Notebook: an antibody Fv against a clostridial DUF192 domain-containing protein

The most distinctive feature of this site is a phenylalanine on an exposed loop, where the light chain and the third heavy-chain loop meet. The target is a DUF192 domain-containing protein from Clostridia, and the binder is an antibody Fv, a heavy-chain and a light-chain variable domain. Every structure and every binding effect described here is a model's prediction, not an experimental finding.

The target sequence is: MRVLNCKNNQVLVTNLRIANTFFKRLKGLMGEKSLTEGEGLLIIPCNFIHTFFMRFPIGAVFLDNKDYVVKTMEIKPFRISSVVYKAIKVLELPGGVIRKGLVQEGDRLIFIED

The starting antibody is: VH: QVQLQQPGSELVRPGASVKLSCKASGYEIRLLATHWVKQRPGQGLEWIGNIDPRGNSTNYNEKFKRKATLTVDTSSNTAYMELSSLTSEDSAVYFCTVAEGAYWGQGTSVTVSS VL: DVVMTQTPLSLPVSLGDQASISCRSSQSLLDSYGNTWLHWYLQKPGQSPKLLIYKVSNRMSGVPDRFSGSGSGTDFTLKISRVEAEDLGVYFCSQALQLPLTFGGGTKLEIK

Co-folded model of the target and the binder:
């Protein structure tokens, strides 16, 4: 599954993993050594994240039910976000994607299967 | 940032109960499990139990399940531990900790008068 | 319950010495995802424990590289390559694989 930003057809993710069960949401990225370019994790349902026991920073993209970006943040290990009440899912990206301006608040994302 | 605030000391009589507080700041207490740990003078650390508001679960070390009662008040962002039927064996420092031991309160010294 | 056995109980050193602390668990701390849930804490007098090293070998931010953790299975070691005065205190290992959470008995690092 791929993820695109509608405003410029920018490819954000070429290999998306989905955490949609209790255990997958609990695990998140805790066991990973890194998150490389093109990788992403979608956590659903979700409106906050933490990075406890992670080894690397991530970019977090909070999405509403229409896949509009309602908040973005770069997060270091051992942090917890505030609750983003408009969000129903969170896309976790490699650190630096948000800083590079590839996704920002108000953007709409498209999830493309197969 | 994540911080946990505990009162410094409590002086209590044998046979009474005491309710220890752990006030969270920098995050919403409903988002993380809160753990409690006992340390007697010159002794090691003993895990008492945890309370996880997200999972609606409370777990006790068998040693403490007749001694301690854990609760959370989300409106005040505070976790509580009540210790009952106090004896001199209950004189110790009691810590709260979150994020599986990544953040600790400064501890409450409980003294049970003889 | 997972028993954590820590040696030595007291470790007198001179500043600049290497220090080595051993921790053994009564069972493997490896989970099904490949993580080993062994942590090291430092507690200074009058303070709470402070997480130093997590999952065997990962230093917390701000922890000097003279601290290193190693081990696998049930045998783990914390090393300090050159002890400084700020390193003195009581070191605990812990397991976070399963409940109840359990801790080693502590190692007091102190000046000779």
């Amino acid at each position: 599954m791929r993820v695109l930003n509608c405003k410029n057809n920018q490819v954000l993710v070429t290999n998306l993993r989905i955490a949609n069960t209790f255990f997958k949401r609990l695990k998140g990225l805790m066991g990973e050594k890194s998150l490389t370019e093109g990788e992403g994790l979608l956590i659903i349902p979700c409106n906050f994240i933490h990075t406890f026991f992670m080894r690397f920073p991530i970019g977090a993209v909070f999405l509403d039910n229409k896949d509009y970006v309602v908040k973005t943040m770069e997060i270091k290990p051992f942090r917890i976000s505030s609750v983003v009440y408009k969000a129903i899912k969170v896309l976790e990206l490699p650190g630096g994607v948000i800083r590079k301006g590839l996704v920002q608040e108000g953007d709409r994302l498209i999830f493309i299967e197969d | 940032q994540v911080q946990l605030q505990q009162p410094g000391s409590e002086l209590v009589r044998p046979g009474a109960s005491v309710k220890l507080s752990c006030k969270a700041s920098g995050y919403e207490i409903r988002l993380l499990a809160t753990h409690w740990v006992k340390q007697r003078p010159g002794q090691g650390l003993e895990w008492i139990g945890n309370i996880d508001p997200r999972g609606n679960s409370t777990n006790y070390n068998e040693k403490f399940k007749r001694k301690a009662t854990l609760t959370v008040d989300t409106s005040s962002n505070t976790a509580y531990m009540e210790l009952s039927s106090l004896t001199s064996e209950d004189s110790a420092v009691y810590f709260c900790t979150v994020a599986e031991g990544a953040y600790w309160g400064q501890g409450t010294s409980v003294t049970v008068s003889s | 319950d997972v028993v954590m056995t820590q040696t030595p109980l007291s470790l007198p050193v001179s500043l600049g010495d290497q220090a080595s602390i051993s921790c053994r668990s009564s069972q493997s701390l490896l989970d099904s995802y490949g993580n080993t849930w062994l942590h090291w804490y430092l507690q200074k007098p009058g303070q709470s424990p402070k997480l130093l090293i997590y999952k065997v070998s990962n230093r917390m931010s701000g922890v000097p590289d003279r601290f290193s953790g190693s081990g696998s299975g049930t045998d783990f070691t914390l090393k300090i390559s050159r002890v400084e005065a700020e390193d003195l205190g009581v070191y605990f290992c812990s397991q976070a694989l399963q409940l109840p959470l359990t801790f080693g008995g502590g190692t007091k690092l102190e000046i000779k």

Residues are numbered sequentially along each chain as shown. The phenylalanine is target F53. Near it lie more greasy side chains, target F48, F52, F78 and I80, while target K24, R25, K27, K33 and R55 bring positive charge. In the starting model, heavy-chain Y27, L31 and L32 cover the greasy patch around I80, heavy-chain Y103 rests on F52, and light-chain W37, H39, Y54 and K55 gather around F53. This antibody is the first baseline.

The first mutant carries light-chain H39Y. H39 is a framework residue lying against target F53. Consider this edit, which is predicted to worsen binding by a large margin; the baseline stands. The model finds no placement for the mutant that it trusts, so no new contacts can be read. Tyrosine is also aromatic, so the likelier problem is its greater size beside F53.

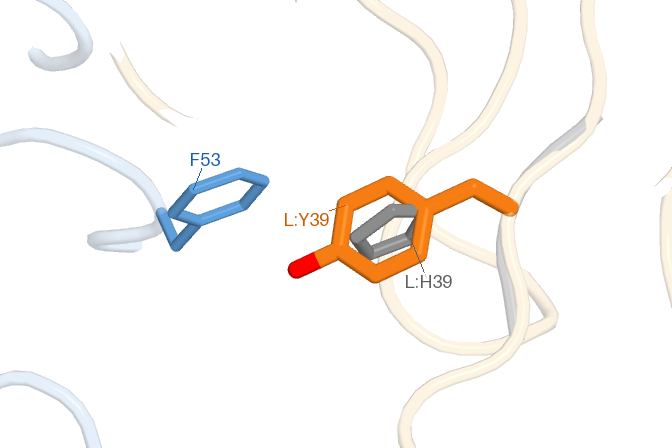
Light-chain H39Y beside target F53, with the old side chain in gray, the new one in orange and the target in blue. Each close-up shows one of several predicted models, with close polar atoms joined by dashes; the text goes by what most predictions agree on, which may be fewer bonds.

Next comes heavy-chain L31N. L31, in the first heavy-chain loop, packs against target F48, I80 and V83. The binder is altered by this one edit, and its grip on the target is predicted to be loosened; the baseline is kept. Again the model settles on no reliable pose. Asparagine is polar, which probably suits three greasy neighbors poorly.

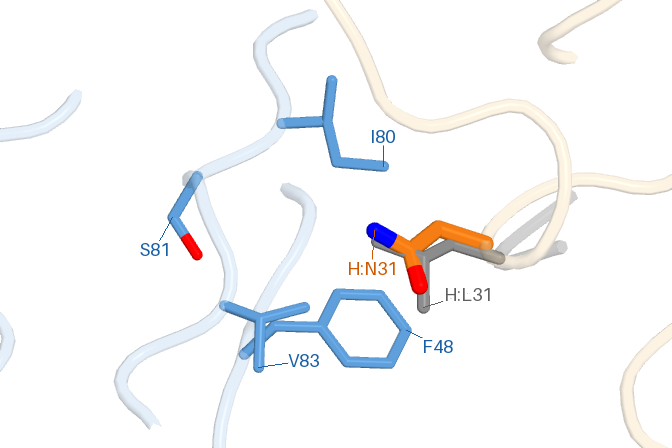
Heavy-chain L31N near target F48, I80, S81 and V83, laid onto the earlier pose.

Two edits come together in the following mutant, heavy-chain L31I and L32Q. L31 has the contacts just described, and its neighbor L32 packs on target F52 and I80. The effect of the pair on binding, judged against the baseline, is predicted to be a large reduction, and neither edit is retained. No dependable pose emerges. Isoleucine is still greasy, so the polar glutamine facing F52 and I80 is the more natural suspect, though the pair does not separate them.

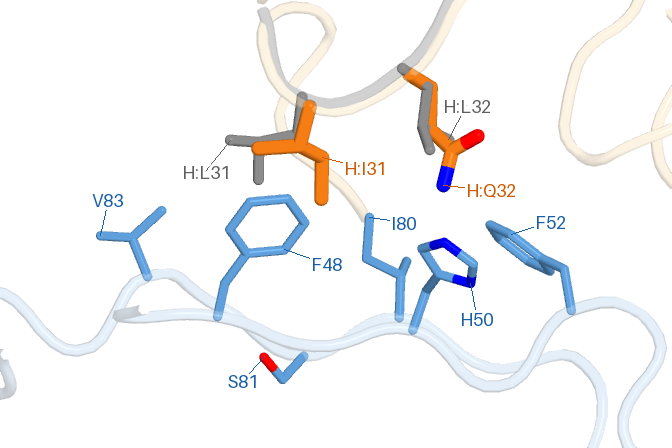
Heavy-chain L31I and L32Q near target F48, H50, F52, I80, S81 and V83, laid onto the earlier pose.

The next mutant joins heavy-chain Y27H to L31F. Y27 sits at the start of the same loop and packs on target I80; L31 covers F48, I80 and V83. The complex formed by the target and this mutant is predicted to be much looser than with the baseline, which remains in place. The model offers no trustworthy placement, and nothing here tells the two edits apart. Phenylalanine is greasy like leucine but larger, so crowding is one possibility.

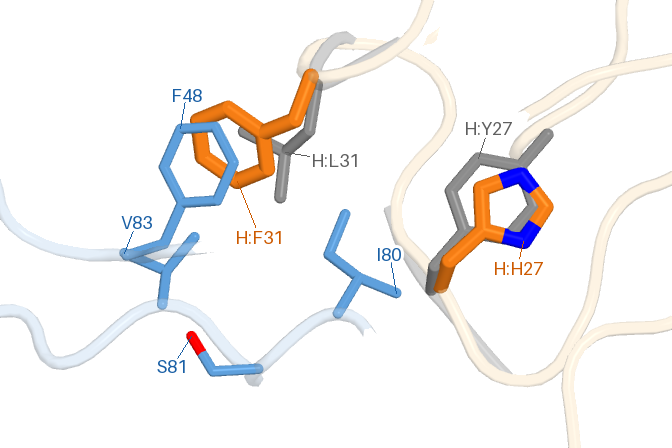
Heavy-chain Y27H and L31F near target F48, I80, S81 and V83, laid onto the earlier pose.

Heavy-chain E100P is tested alone. E100, in the third heavy-chain loop, lies against target F53. Consider this edit, which is predicted to improve binding; proline is carried forward into the baseline. P100 makes only marginal contact with F53, so the gain does not come from added contact. A likely reason is that a charged side chain no longer sits against a greasy ring.

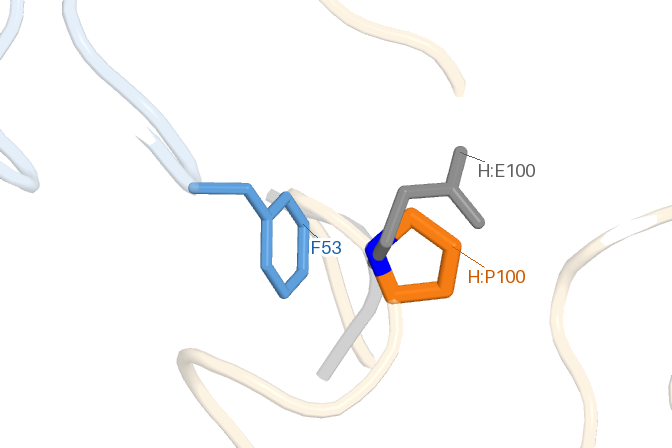
Heavy-chain E100P beside target F53.

The next mutant pairs heavy-chain L32F with Y103I. L32 packs on target F52 and I80. Y103, in the third loop, packs on F52 and hydrogen-bonds to the backbone of F78. The binder is altered at both positions, and its modelled grip is loosened; both original residues stay. F32 actually reaches more of the target, touching F48, H50, F52 and I80, while I103 keeps F52 but loses the hydrogen bond. Elsewhere, heavy-chain V2 gains I80, A102 gains F52, and L31 gives up I80. The contacts do not settle why the pair falls short.

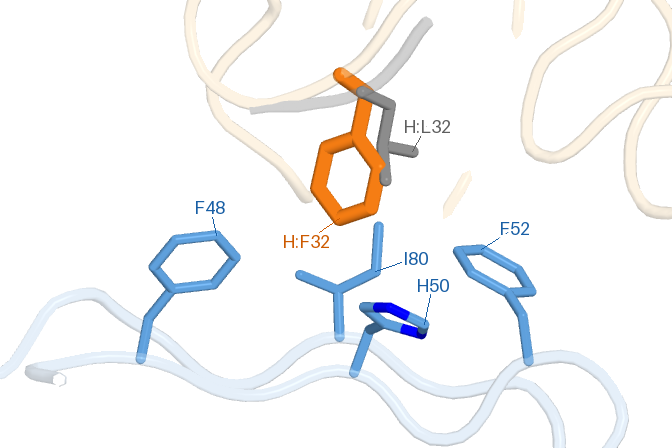
Heavy-chain L32F near target F48, H50, F52 and I80.

Heavy-chain A102W follows. A102 is a small residue in the third loop, resting on target F78. The effect of the edit on binding, judged against the baseline, is predicted to be a reduction, so alanine remains. The antibody is now modelled in a different pose: W102 packs on target L4 and V11, its side chain hydrogen-bonds to the backbone of N9, and its own backbone hydrogen-bonds to R2. The large tryptophan probably does not fit where alanine sat.

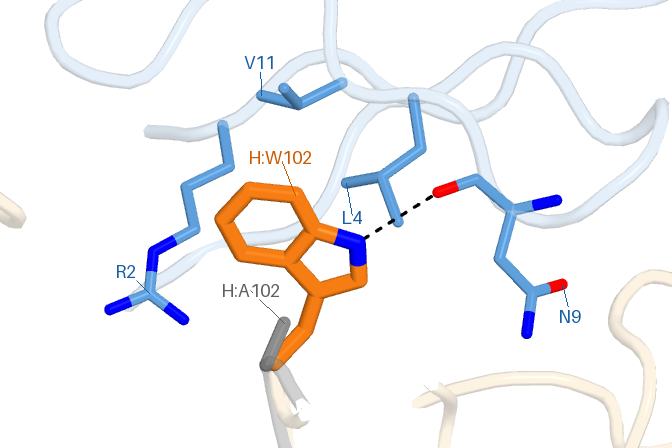
Heavy-chain A102W near target R2, L4, N9 and V11, with the old binder laid onto the new pose.

Another pair is heavy-chain E28L with light-chain Y54A. E28, in the first heavy-chain loop, only grazes target V83 and Y85. Y54, in the second light-chain loop, packs on F53 and F78 and hydrogen-bonds to the backbone of M54. The complex formed by the target and this mutant is predicted to be far looser than with the baseline, which is unchanged. No pose is reliable. Alanine is too small to replace the tyrosine's contacts, a plausible reason, but the pair leaves the share of each edit open.

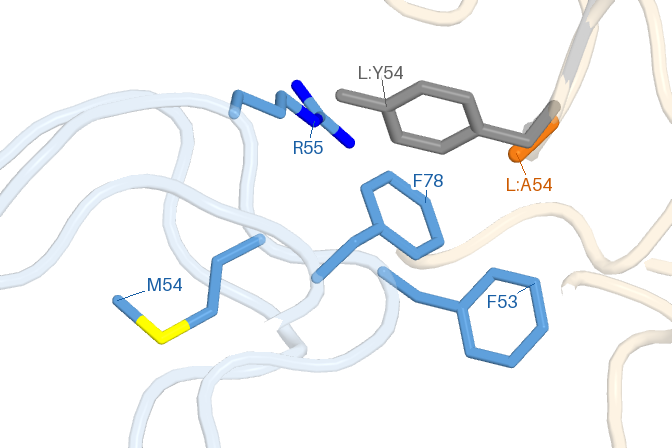
Light-chain Y54A near target F53, M54, R55 and F78, laid onto the earlier pose.

Then heavy-chain G26R is combined with light-chain M60Y. G26 scarcely meets target I80; M60, a framework residue, packs on F78. Consider the two edits together, which are predicted to worsen binding greatly; neither is kept. Y60 still packs on F78, R26 finds no lasting partner, and light-chain D31 even gains a salt bridge with target K27. The contacts therefore do not explain the size of the loss. One possibility is that another arginine is unwelcome near a target surface already rich in positive charge.

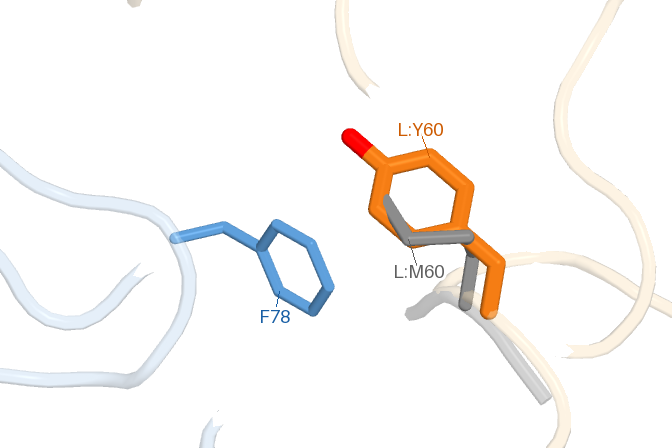
Light-chain M60Y beside target F78.

The next mutant holds heavy-chain D52T and light-chain N58F. D52, in the second heavy-chain loop, has no lasting target contact, while N58, in the second light-chain loop, packs on target R55. The binder is altered by both edits, and its grip on the target is predicted to be tightened; both join P100 in the baseline. The pose shifts. T52 packs on L26 and K27, and F58 still packs on R55. Heavy-chain H35 and N50 now hydrogen-bond to the backbones of G28 and K27, and light-chain L99 packs on L29. Light-chain Y33 leaves K27, and light-chain K55 loses its hydrogen bond to M30 and its close approach to R55. An aromatic ring against arginine is favorable chemistry and may help, but the credit cannot be divided.

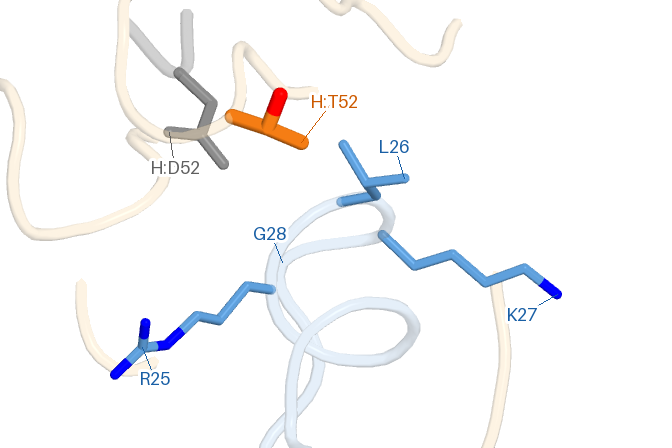
Heavy-chain D52T near target R25, L26, K27 and G28.

Heavy-chain Y27F and light-chain Y54E are tried together. Y27 packs on target I80; Y54 packs on F53, M54 and F78 and hydrogen-bonds to the backbone of M54. The effect on binding, judged against the baseline, is predicted to be a large reduction, and both tyrosines remain. The model gives no confident placement. Y27F removes only a hydroxyl, whereas Y54E exchanges a ring for a charge among greasy side chains, probably the harsher change, though the two are not separated.

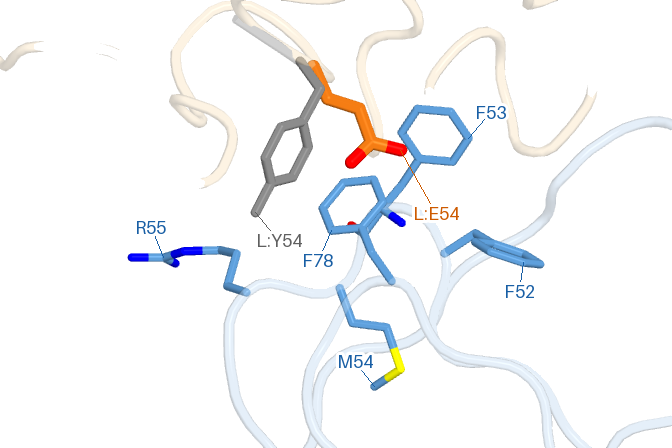
Light-chain Y54E near target F52, F53, M54, R55 and F78, laid onto the earlier pose.

Next, heavy-chain G55L is joined with Y103H. G55, in the second loop, has no steady target contact; Y103 packs on target F52 and hydrogen-bonds to the backbone of F78. The complex formed by the target and this mutant is predicted to be tighter than with the baseline, and both edits are carried forward. L55 packs on R25 and L26, and H103 stays on F52 without the hydrogen bond. Heavy-chain R54 packs on F48 again, and S57 packs on L26 and hydrogen-bonds to its backbone. In exchange, R30 loses its hydrogen bond to Y85, and T52 loses L26 and K27. The added greasy contact from L55 is a likely contributor, but the edits came as a pair.

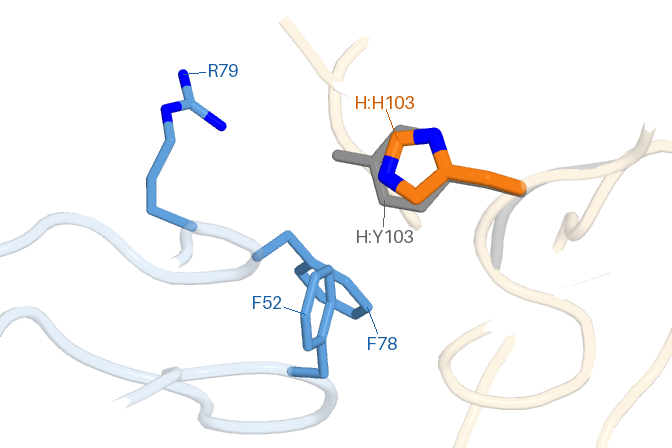
Heavy-chain Y103H near target F52, F78 and R79.

The following mutant has heavy-chain L31S and light-chain Y33R. L31 packs on target F48, I80 and V83. Y33, in the first light-chain loop, packs on G31 and K33 and hydrogen-bonds to the backbone of N20. Consider this pair, which is predicted to worsen binding by a wide margin; the baseline holds. The modelled pose is different: S31 only brushes target E113, and R33 packs on and hydrogen-bonds to T14. Small, polar serine cannot supply leucine's greasy contact, which probably contributes.

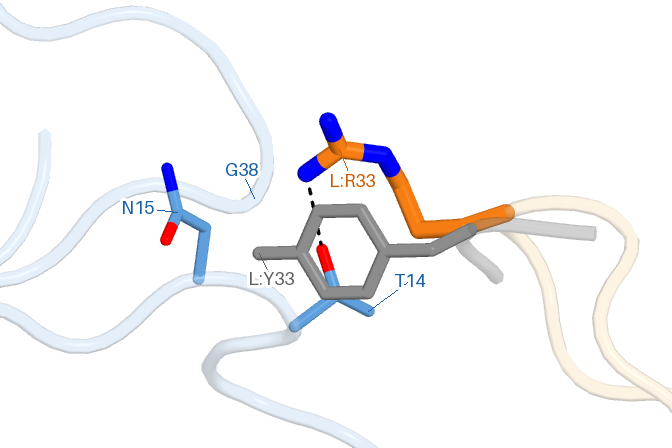
Light-chain Y33R near target T14, N15 and G38, with the old binder laid onto the new pose.

Two light-chain edits come next, M60A and L99D. M60 packs on target F78, and L99, in the third light-chain loop, packs on K27 and L29. The binder is altered by both, and its grip on the target is predicted to be loosened; methionine and leucine are retained. Neither A60 nor D99 holds a steady contact. Heavy-chain H35 and N50 lose their backbone hydrogen bonds and L55 leaves R25, while V2 gains F52, R30 gains Y85 and A102 gains F53. Losing greasy contact at both edited positions is the likely reason.

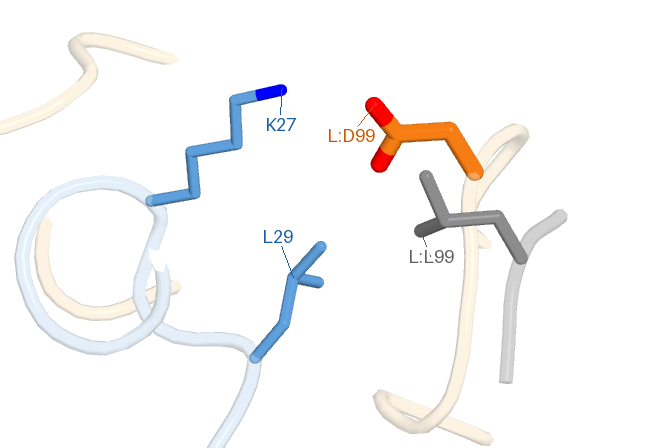
Light-chain L99D near target K27 and L29.

Heavy-chain E28L now appears alone. E28 only skims target V83 and Y85. The effect of the edit on binding, judged against the baseline, is predicted to be neutral, and glutamate is kept. L28 just grazes V83, so little changes at this fringe. This suggests that Y54A did most of the damage in the earlier pair, although that pair was tested on an earlier baseline.

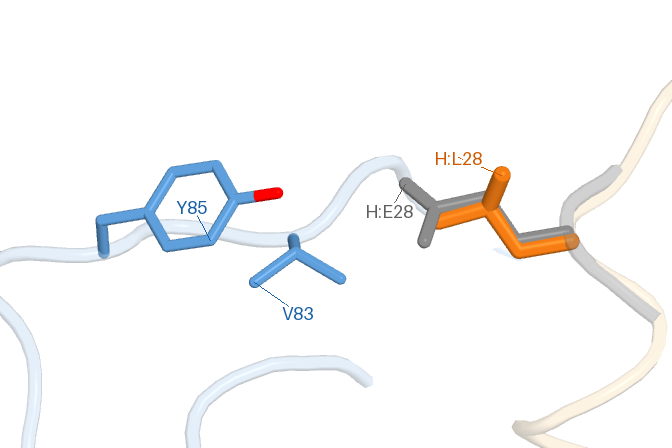
Heavy-chain E28L near target V83 and Y85.

The next mutant combines heavy-chain L55G with P100E, restoring two original residues. L55 packs on target R25 and L26; P100 has slight contact with G28, M30 and F53. The complex formed by the target and this mutant is predicted to be looser than with the baseline, so leucine and proline stay. G55 touches nothing steadily. E100 packs on L29 and M30 and hydrogen-bonds to the backbone of M30, yet this does not compensate. Hydrogen bonds from heavy-chain H35 and S57 disappear, R30 regains Y85, and light-chain D31 comes close to E32, a clash of like charges. Lost greasy contact at L55 is a plausible cause, but the pair shares the blame.

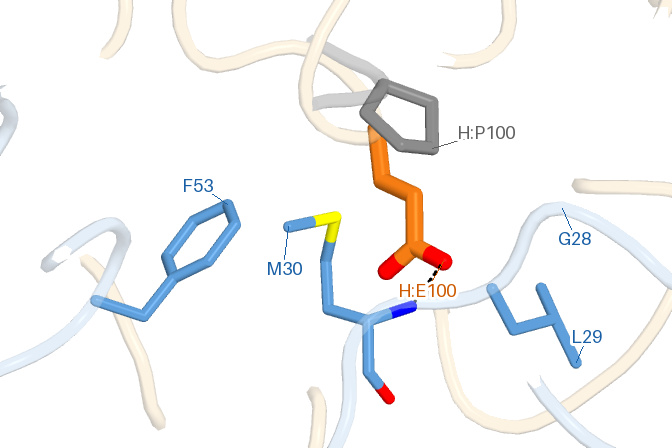
Heavy-chain P100E near target G28, L29, M30 and F53.

Heavy-chain N59G is also tested alone. N59, at the far end of the second loop, hydrogen-bonds to the backbone of target L26. Consider this edit, which is predicted to worsen binding severely; asparagine remains. G59 has no steady contact. Heavy-chain S57 no longer packs on L26, light-chain D31 loses its salt bridge with K24, and light-chain Y33 loses its hydrogen bond to N20. Glycine has no side chain with which to replace the hydrogen bond, the simplest explanation.

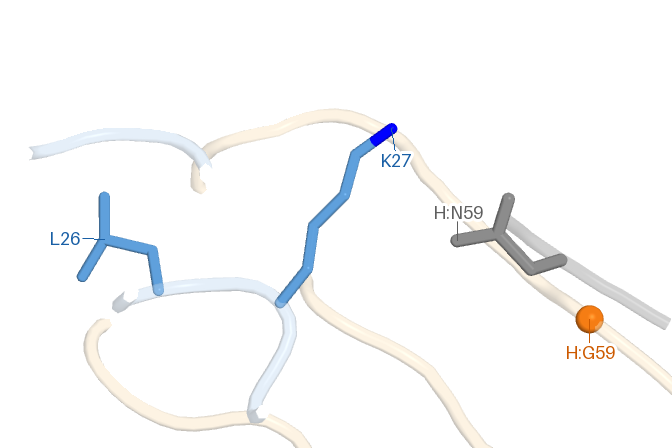
Heavy-chain N59G near target L26 and K27.

The overall best is therefore the baseline carrying heavy-chain D52T, G55L, E100P and Y103H with light-chain N58F. It is predicted to bind far better than the starting antibody, and the model is confident of its interface.

The final antibody is: VH: QVQLQQPGSELVRPGASVKLSCKASGYEIRLLATHWVKQRPGQGLEWIGNITPRLNSTNYNEKFKRKATLTVDTSSNTAYMELSSLTSEDSAVYFCTVAPGAHWGQGTSVTVSS VL: DVVMTQTPLSLPVSLGDQASISCRSSQSLLDSYGNTWLHWYLQKPGQSPKLLIYKVSFRMSGVPDRFSGSGSGTDFTLKISRVEAEDLGVYFCSQALQLPLTFGGGTKLEIK

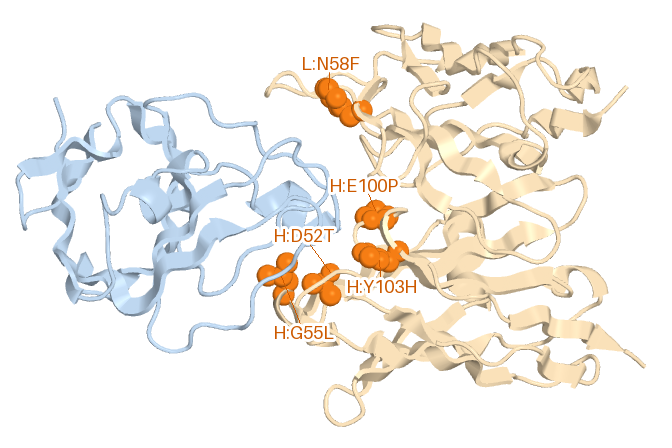
The whole final complex, with the target in pale blue, the binder in pale orange and the side chains that differ from the start as orange spheres.

What this target wants, as far as the predictions show, is greasy cover over its greasy patch. Heavy-chain position 31 favors leucine: asparagine alone is worse, and isoleucine, phenylalanine and serine all fail in pairs. Leucine at 32 and tyrosine at 27 also look worth keeping, though their edits were never isolated. Around F53, light-chain H39 should stay, and Y54 appears to need its aromatic ring, since both alanine and glutamate accompany large losses. In the third heavy-chain loop, the predictions favor an uncharged proline at 100, a small alanine at 102 and, with less certainty, histidine at 103.

Along target residues 24 to 28, polar side chains that reach the backbone matter. Heavy-chain N59 is the clearest case, and H35, N50 and S57 make similar contacts. L55 adds greasy contact beside them, while light-chain D31 can pair with K24. Light-chain F58 against R55 is favored too, but only as tested alongside T52. Light-chain L99 and M60 seem best left greasy, with the doubt that comes from paired edits.

The things to avoid are polar or charged groups facing the greasy patch, a bulky residue at heavy-chain 102, and the loss of N59. New positive charge near the target's lysines and arginines is a reasonable caution rather than a settled lesson. A larger contact list is no guarantee either: F32 and E100 both gained contacts in mutants predicted to bind less well.